Side-chain changes in a minibinder against the Bacillus exosporium leader peptide

The target is the exosporium leader peptide from Bacillus.

Target sequence: MTGPTGATGATGMTGLGVTPAFGMLNTDPVTDIPAVTDTNIDFTVTGPFSGVILSTADNSITVGSTGVYAVTFSTGVSVFGEDSGILIINFTINDTVNFLSQIRIDLDQGNRIMVSKIVLLSLNQGDVLRVLIRLSSGPVSFGDASFVVEKVG

Starting binder sequence: SRKEEGRRLRKKLDRALIAQDAEAAEKYLNQLVEVWALGGAPPDAEKYVRLARNIIDEFKAYQEKLEKQ

In silico complex, binder last:
């Protein structure tokens, strides 16, 4: 018998001991949402998931097993009116800001952009992930946002 | 006017926070607090100052952590 990485075919040893863990939360795609400083992004739509707990009520993904996760957030960002705007977004782990996940945006009037950040996080079983708007200034809205986790090790 | 100076300093502070320029952000935050103490502070002034301070302190703490590695 080969080790976890040796066998090939549909059922090799690389298939044993790999437990799928993934999940996705989205905003409602219908409207842009005004950004509010020091608030968690409000997710209203669940996507496919396994091995995690998704909560639209709590705007969170809770991981069900310890490991390394690829964690992705993407969103459209727009500025309305005649002003410019800024937006700083971070992931939080158990309500503690994760610094390396930050997205920093400075936008002039009339622009809409799509931004994305992926990080690898070492997480423990039961860790709760959210997406926090740390700071918003000016007339900034976001939408088409997606928050995804996937265990990679 | 004090209101216009406050808006100008807030915009400069926003840019310094985005740039992660702790020295500039500290300078503009201090100037902004002085201007707002003289009047014309918006309703969210205390919340904004607290959050800006927290963000600046986080920059500094993270950079100190990197220097120890």
């Amino acid at each position: 018998m080969t080790g976890p990485t040796g066998a090939t075919g549909a059922t090799g040893m690389t298939g044993l001991g790999v437990t799928p863990a993934f999940g996705m939360l989205n905003t409602d795609p219908v409207t842009d949402i005004p950004a509010v400083t020091d608030t968690n992004i409000d997710f209203t739509v669940t996507g496919p998931f396994s091995g995690v707990i998704l909560s639209t009520a709590d705007n969170s993904i809770t991981v069900g097993s310890t490991g390394v996760y690829a964690v992705t957030f993407s969103t459209g960002v727009s500025v309305f009116g005649e002003d410019s705007g800024i937006l700083i977004i971070n992931f939080t782990i158990n309500d503690t800001v994760n610094f390396l996940s930050q997205i920093r945006i400075d936008l002039d009037q009339g622009n809409r952009i799509m931004v994305s950040k992926i990080v690898l996080l070492s997480l423990n079983q039961g860790d709760v992930l959210r997406v926090l708007i740390r700071l918003s200034s000016g007339p900034v809205s976001f939408g088409d946002a997606s928050f995804v986790v996937e265990k990679v090790g | 006017s004090r209101k216009e100076e406050g808006r100008r300093l807030r915009k400069k502070l926003d840019r310094a926070l985005i740039a992660q320029d702790a020295e500039a952000a500290e300078k503009y935050l201090n100037q902004l607090v002085e201007v707002w103490a003289l009047g014309g502070a918006p309703p969210d002034a205390e919340k904004y100052v607290r959050l800006a301070r927290n963000i600046i302190d986080e920059f500094k703490a993270y950079q100190e952590k990197l220097e120890k590695q």

Every structure here, and every rise, fall or lack of change in binding, is computed rather than measured.

Problem: The starting binder is the first parent, meaning the best design so far. What does I18E, in its first helix, do?

Solution: It causes a large predicted loss. I18 rests against the target's I86, I88 and R104 and makes a backbone hydrogen bond to R104. The mutant cannot be placed reliably, probably because a charged carboxylate suits this largely hydrophobic strand surface poorly.

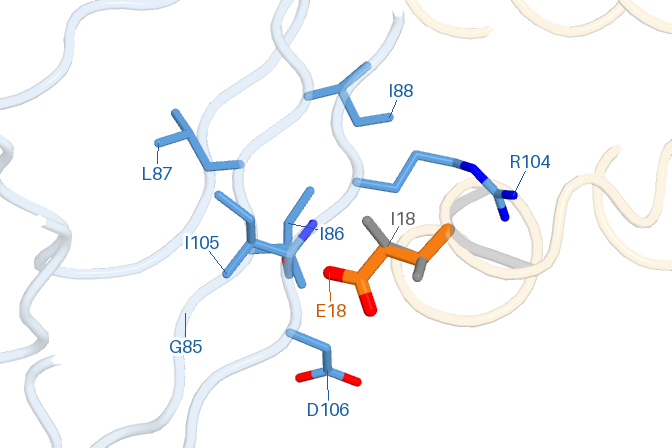
I18E laid onto the parent's pose near target I86, I88 and R104, with the old side chain gray, the new one orange and target residues blue. Here and below, any dashes link polar atoms that lie close in one sampled model; some don't hold up in repeat predictions, and the text doesn't count them.

Problem: How does A19Q, one position along, fare?

Solution: Computed binding holds level, and the parent stays. Alanine and glutamine both only graze the target's R104, so the longer side chain adds little.

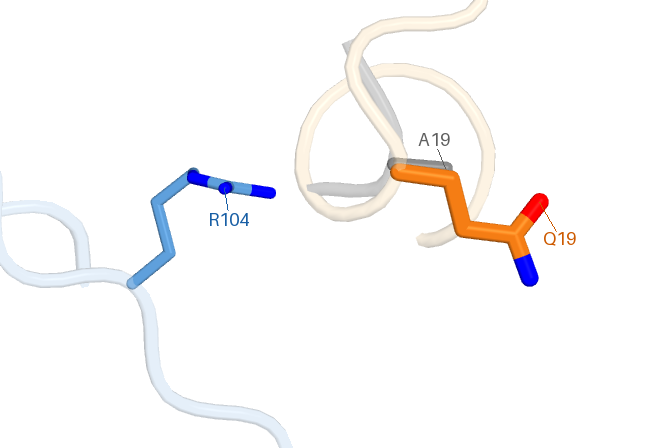
A19Q beside target R104.

Problem: What follows from R10L, also in the first helix?

Solution: Computed binding goes down sharply. R10 only brushes the target's S137, yet the mutant has no dependable bound structure. So faint a contact does not explain the loss.

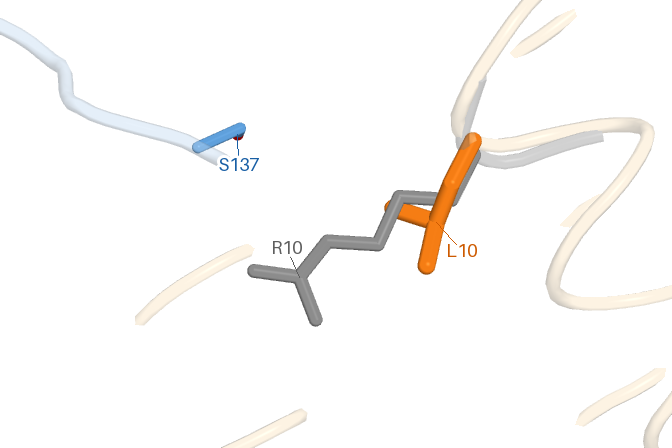
R10L laid onto the parent's pose near target S137.

Problem: Does adding a negative charge with A19E matter?

Solution: Predicted binding is about the same, and the change is not kept. Like alanine, glutamate hardly reaches the target's R104, and no salt bridge forms. Elsewhere, binder L17 replaces Y48 against the target's L135.

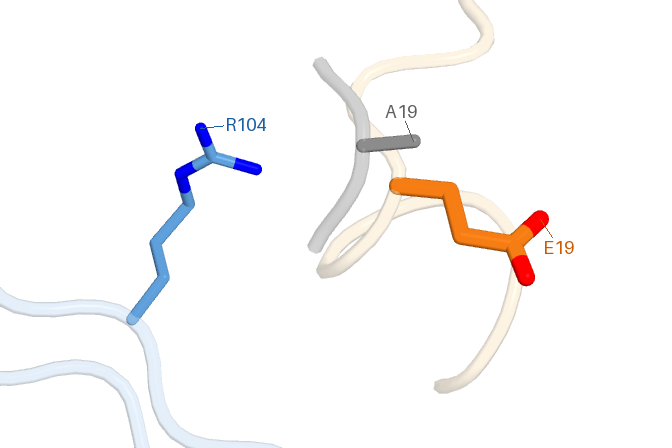
A19E beside target R104.

Problem: What does F59Y do in the binder's third helix?

Solution: It gives a predicted gain and becomes the parent. Tyrosine keeps an aromatic ring against the target's F99, while binder Q20 moves its hydrogen bond from target Q102 to R104. The added hydroxyl may suit the polar residues nearby, though it shows no hydrogen bond of its own here.

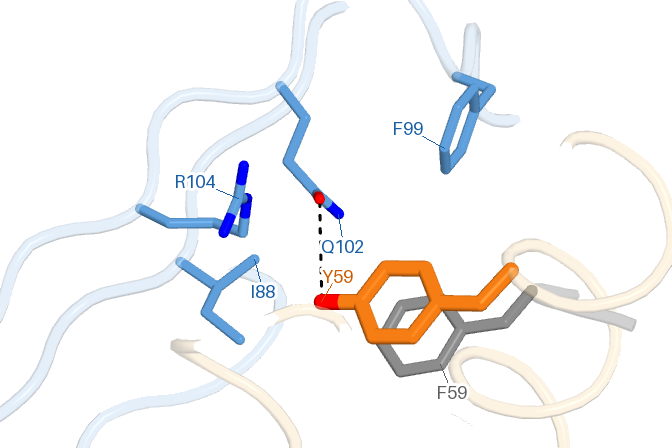
F59Y among target F99, Q102 and R104.

Problem: What happens with Y59L at the same position?

Solution: Computed binding goes down, so tyrosine stays. Leucine scarcely meets the target's F99, suggesting that a broad ring is needed to reach it. Binder Q20 switches back to target Q102, and binder R15 gains a hydrogen bond to target S84.

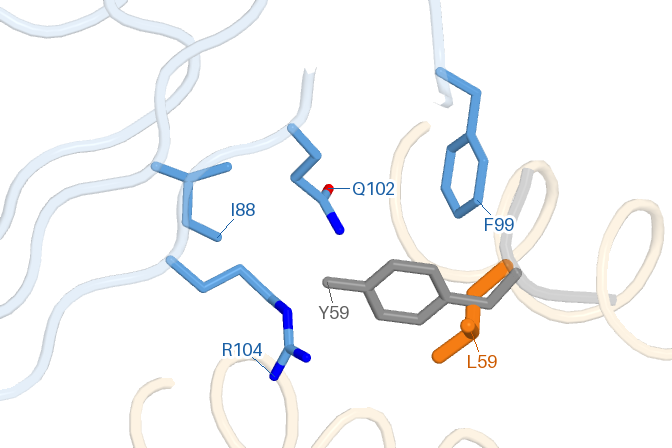
Y59L among target F99, Q102 and R104.

Problem: How does I18W/E58L, spanning the first and third helices, compare with the parent?

Solution: The predicted loss is large. In the parent, I18 lies on the target's I86, I88, R104 and D106, while E58 leans on target F99 and forms a salt bridge with R134. No convincing complex emerges for the mutant. Added bulk, lost charge or both could be responsible.

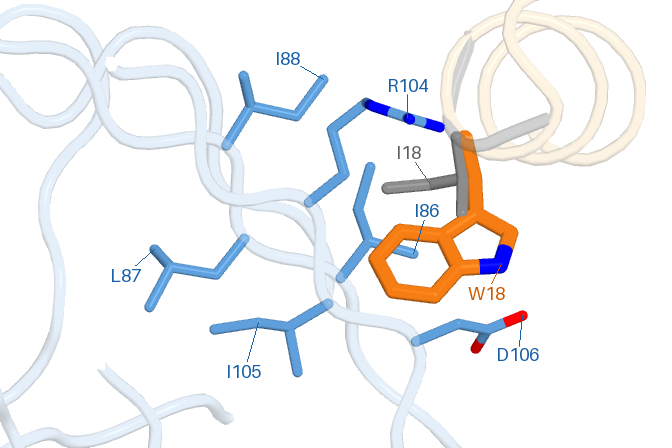
I18W laid onto the parent's pose near target I86, I88 and R104.

Problem: What about I18A/E58W at those same positions?

Solution: Computed binding falls steeply, again without a reliable placement. Alanine would cover less of the target's I86 and I88, and tryptophan cannot form the salt bridge to target R134, but their effects cannot be separated.

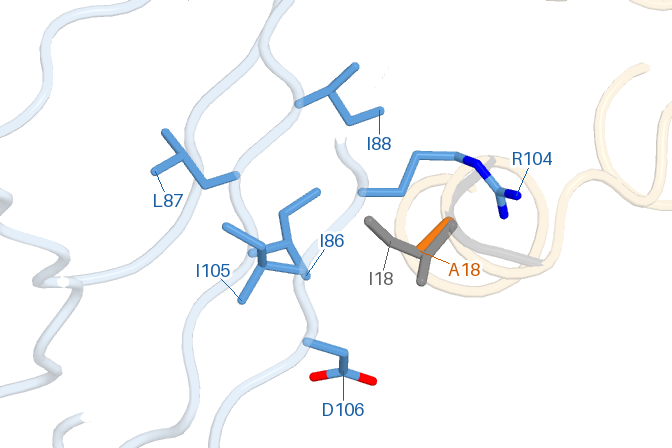
I18A laid onto the parent's pose near target I86, I88 and R104.

Problem: L51I moves a side-chain branch in the third helix. What is the effect?

Solution: A large predicted gain makes this mutant the parent. Leucine contacts the target's D38, whereas isoleucine reaches both D38 and L135. The two are equal in size and similarly hydrophobic, so the benefit probably comes from shape.

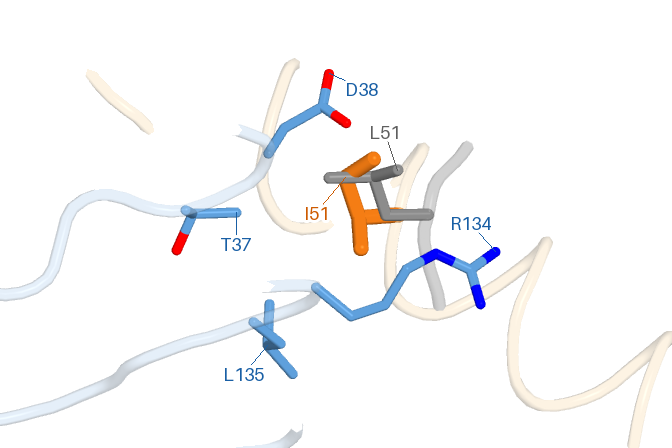
L51I among target T37, D38, R134 and L135.

Problem: How does E58I fare in this parent?

Solution: It brings a large predicted loss. Isoleucine still lies against the target's F99 but gives up the salt bridge to R134. Binder Y59 also loses the hydrogen bond it makes to target Q102 in this parent, and binder Y62 leaves target L100. The charge pair may help seat this stretch of helix.

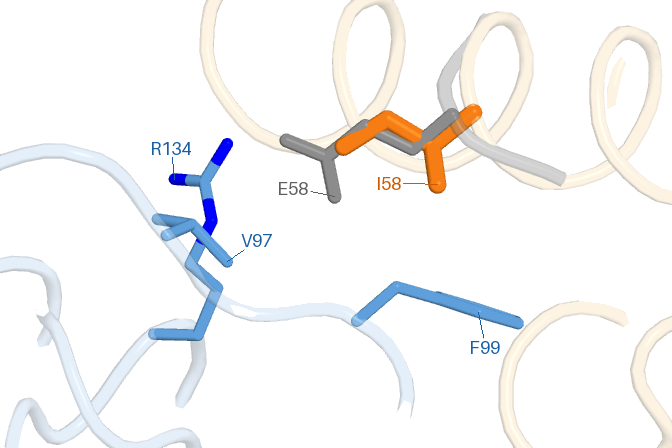
E58I near target V97, F99 and R134.

Problem: What does I18W do alone?

Solution: Computed binding goes down. Tryptophan keeps most of isoleucine's contacts and adds a hydrogen bond to the backbone of target I105, but loses target I88. Binder D14 shifts off target I86, and binder Q20 and K47 lose hydrogen bonds. Despite new contacts around target L135, the bulky ring seems to disturb the wider fit.

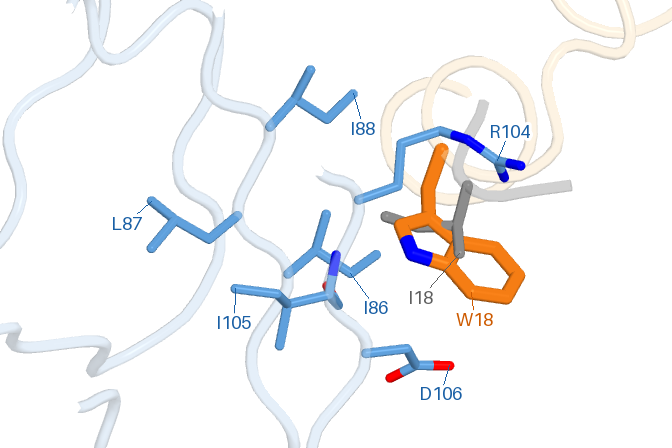
I18W against target I86, I88, R104 and I105.

Problem: E58D shortens the acidic side chain. What results?

Solution: The predicted effect is neutral, and the parent keeps glutamate. Aspartate preserves both the contact with target F99 and the salt bridge to R134. Binder Y59 loses its bond to target Q102 here too, which points to charge as the main thing E58I lacks.

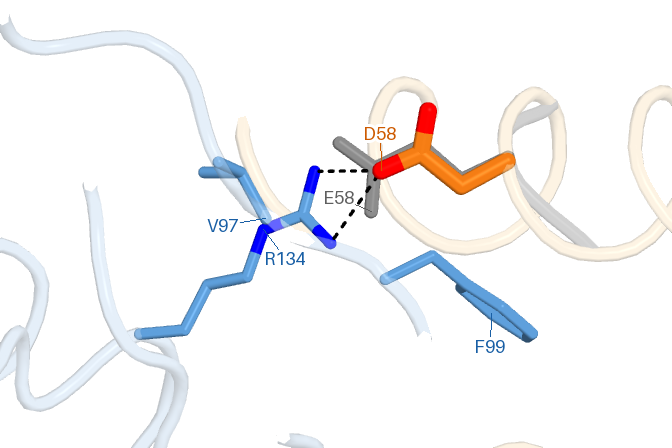
E58D near target V97, F99 and R134.

Problem: How does I51H/Y59L, within the third helix, perform?

Solution: The pair shows a predicted loss. Histidine touches the target's T37 and hydrogen bonds to D38, but lacks isoleucine's contact with L135. Leucine at 59 holds neither of tyrosine's target partners, F99 and Q102. Y59L is unfavorable alone in an earlier parent, so histidine's share is uncertain.

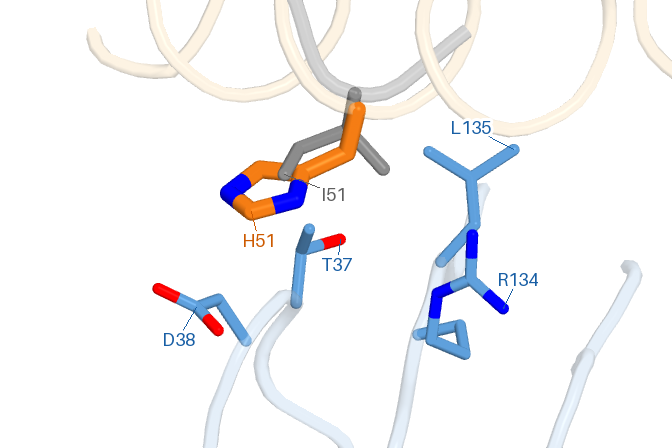
I51H among target T37, D38 and L135.

Problem: What comes of trimming the first helix's arginine with R10A?

Solution: Computed binding is essentially unchanged, and the parent stays. Arginine skims the target's S136 and S137, while alanine makes no lasting contact. Since arginine appears dispensable here, the R10L result may reflect something about leucine or that earlier parent.

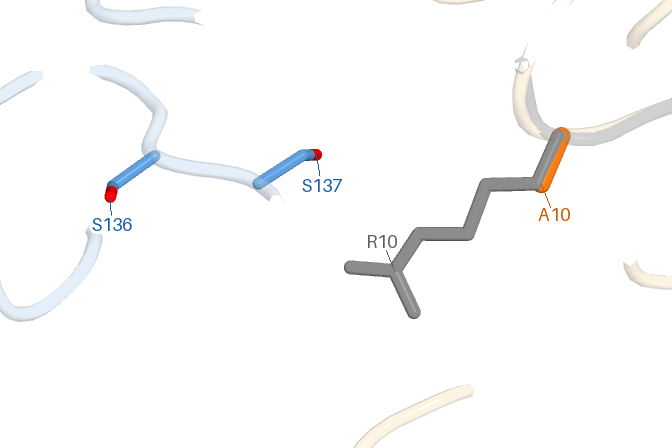
R10A beside target S136 and S137.

Problem: What does D14S do, a helical turn further on?

Solution: Computed binding drops. Serine stays against the target's I86 but lacks aspartate's hydrogen bond to S137, perhaps because it is too short. Binder Q20 also loses its bond to target R104.

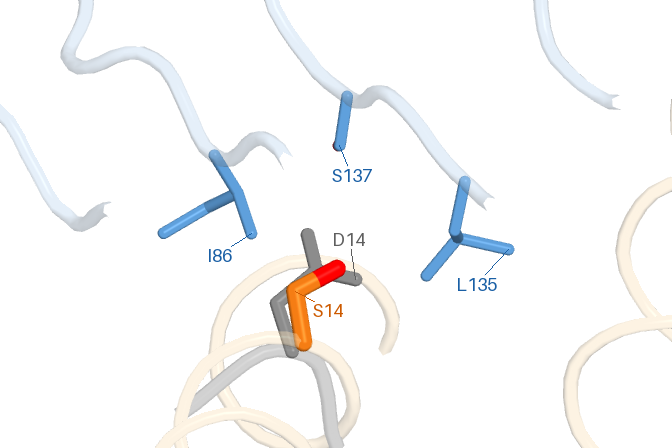
D14S near target I86, L135 and S137.

Problem: K11Y/K47V replaces lysines in the first and third helices. How does it fare?

Solution: Computed binding goes up, and both changes enter the parent. K11's salt bridge to target D83 and K47's hydrogen bond to the backbone of target T37 disappear. Tyrosine only grazes target S84, and valine target T37 and D38. Binder R10 gains a hydrogen bond to the backbone of target S136, while binder Q20 loses its bond to target R104. These contacts do not readily explain the gain, and neither change can be credited alone.

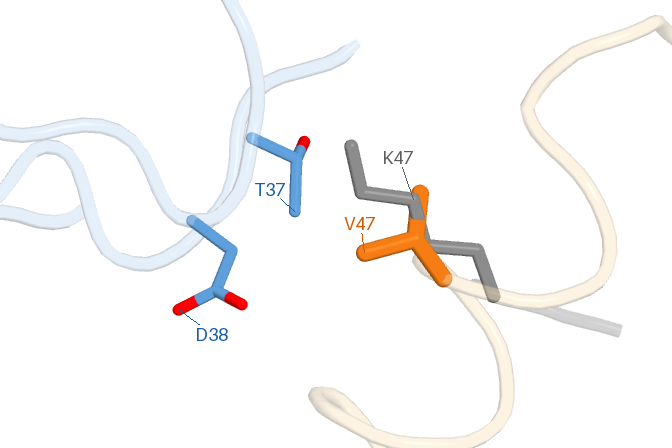
K47V beside target T37 and D38.

Problem: What is the effect of L17F/E58I, in the first and third helices?

Solution: There is a large predicted loss, with no trustworthy bound arrangement. In the parent, L17 lightly touches the target's I88, R104 and L135, and E58 pairs with target R134. Removing that salt bridge could suffice, given E58I alone, so phenylalanine's effect is unknown.

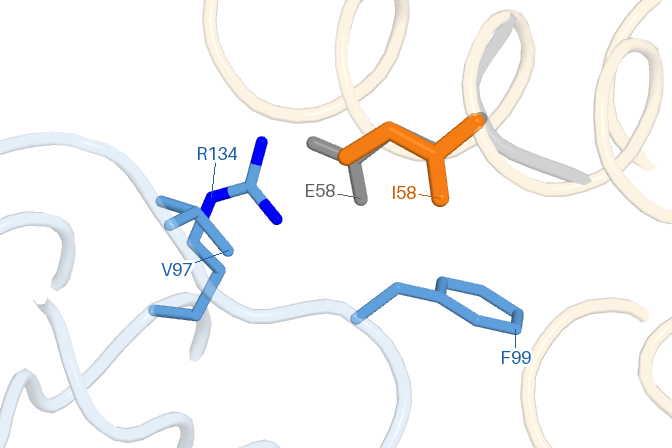
E58I laid onto the parent's pose near target F99 and R134.

The best design overall carries K11Y/K47V/L51I/F59Y and shows a large predicted gain over the start.

Final binder sequence: SRKEEGRRLRYKLDRALIAQDAEAAEKYLNQLVEVWALGGAPPDAEVYVRIARNIIDEYKAYQEKLEKQ

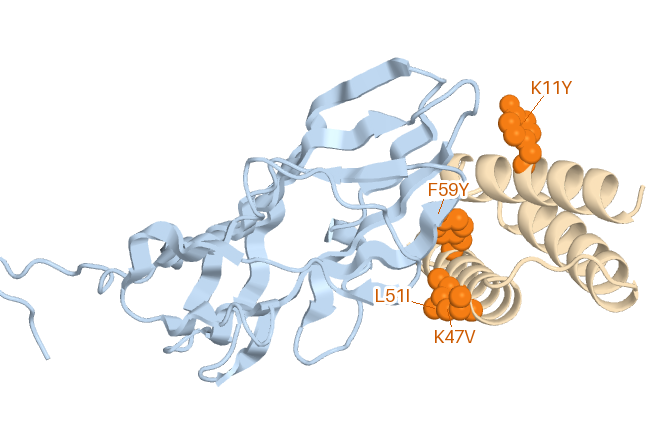
The whole final complex, with the target pale blue, the binder pale orange and side chains that differ from the start as orange spheres.

Against this target, the predictions favor well-fitted hydrophobic side chains flanked by specific polar contacts. In the binder's first helix, that means isoleucine at 18 on target I86, I88 and R104, and aspartate at 14 bonding to target S137. Binder R15 pairs with target D106, though no mutant tests it.

In the third helix, they favor isoleucine at 51 between target D38 and L135, either acidic residue at 58 facing target R134, and an aromatic ring at 59, preferably tyrosine, against target F99. The untested binder residues Y48 and I55 also cover target L135, and Y62 covers target F99 and L100. Tyrosine at 11 and valine at 47 are supported only as a pair, while position 19 tolerates glutamine or glutamate. The changes predicted to be worth avoiding are glutamate or tryptophan at 18, serine at 14, leucine at 10 or 59, and a hydrophobic replacement for the acid at 58.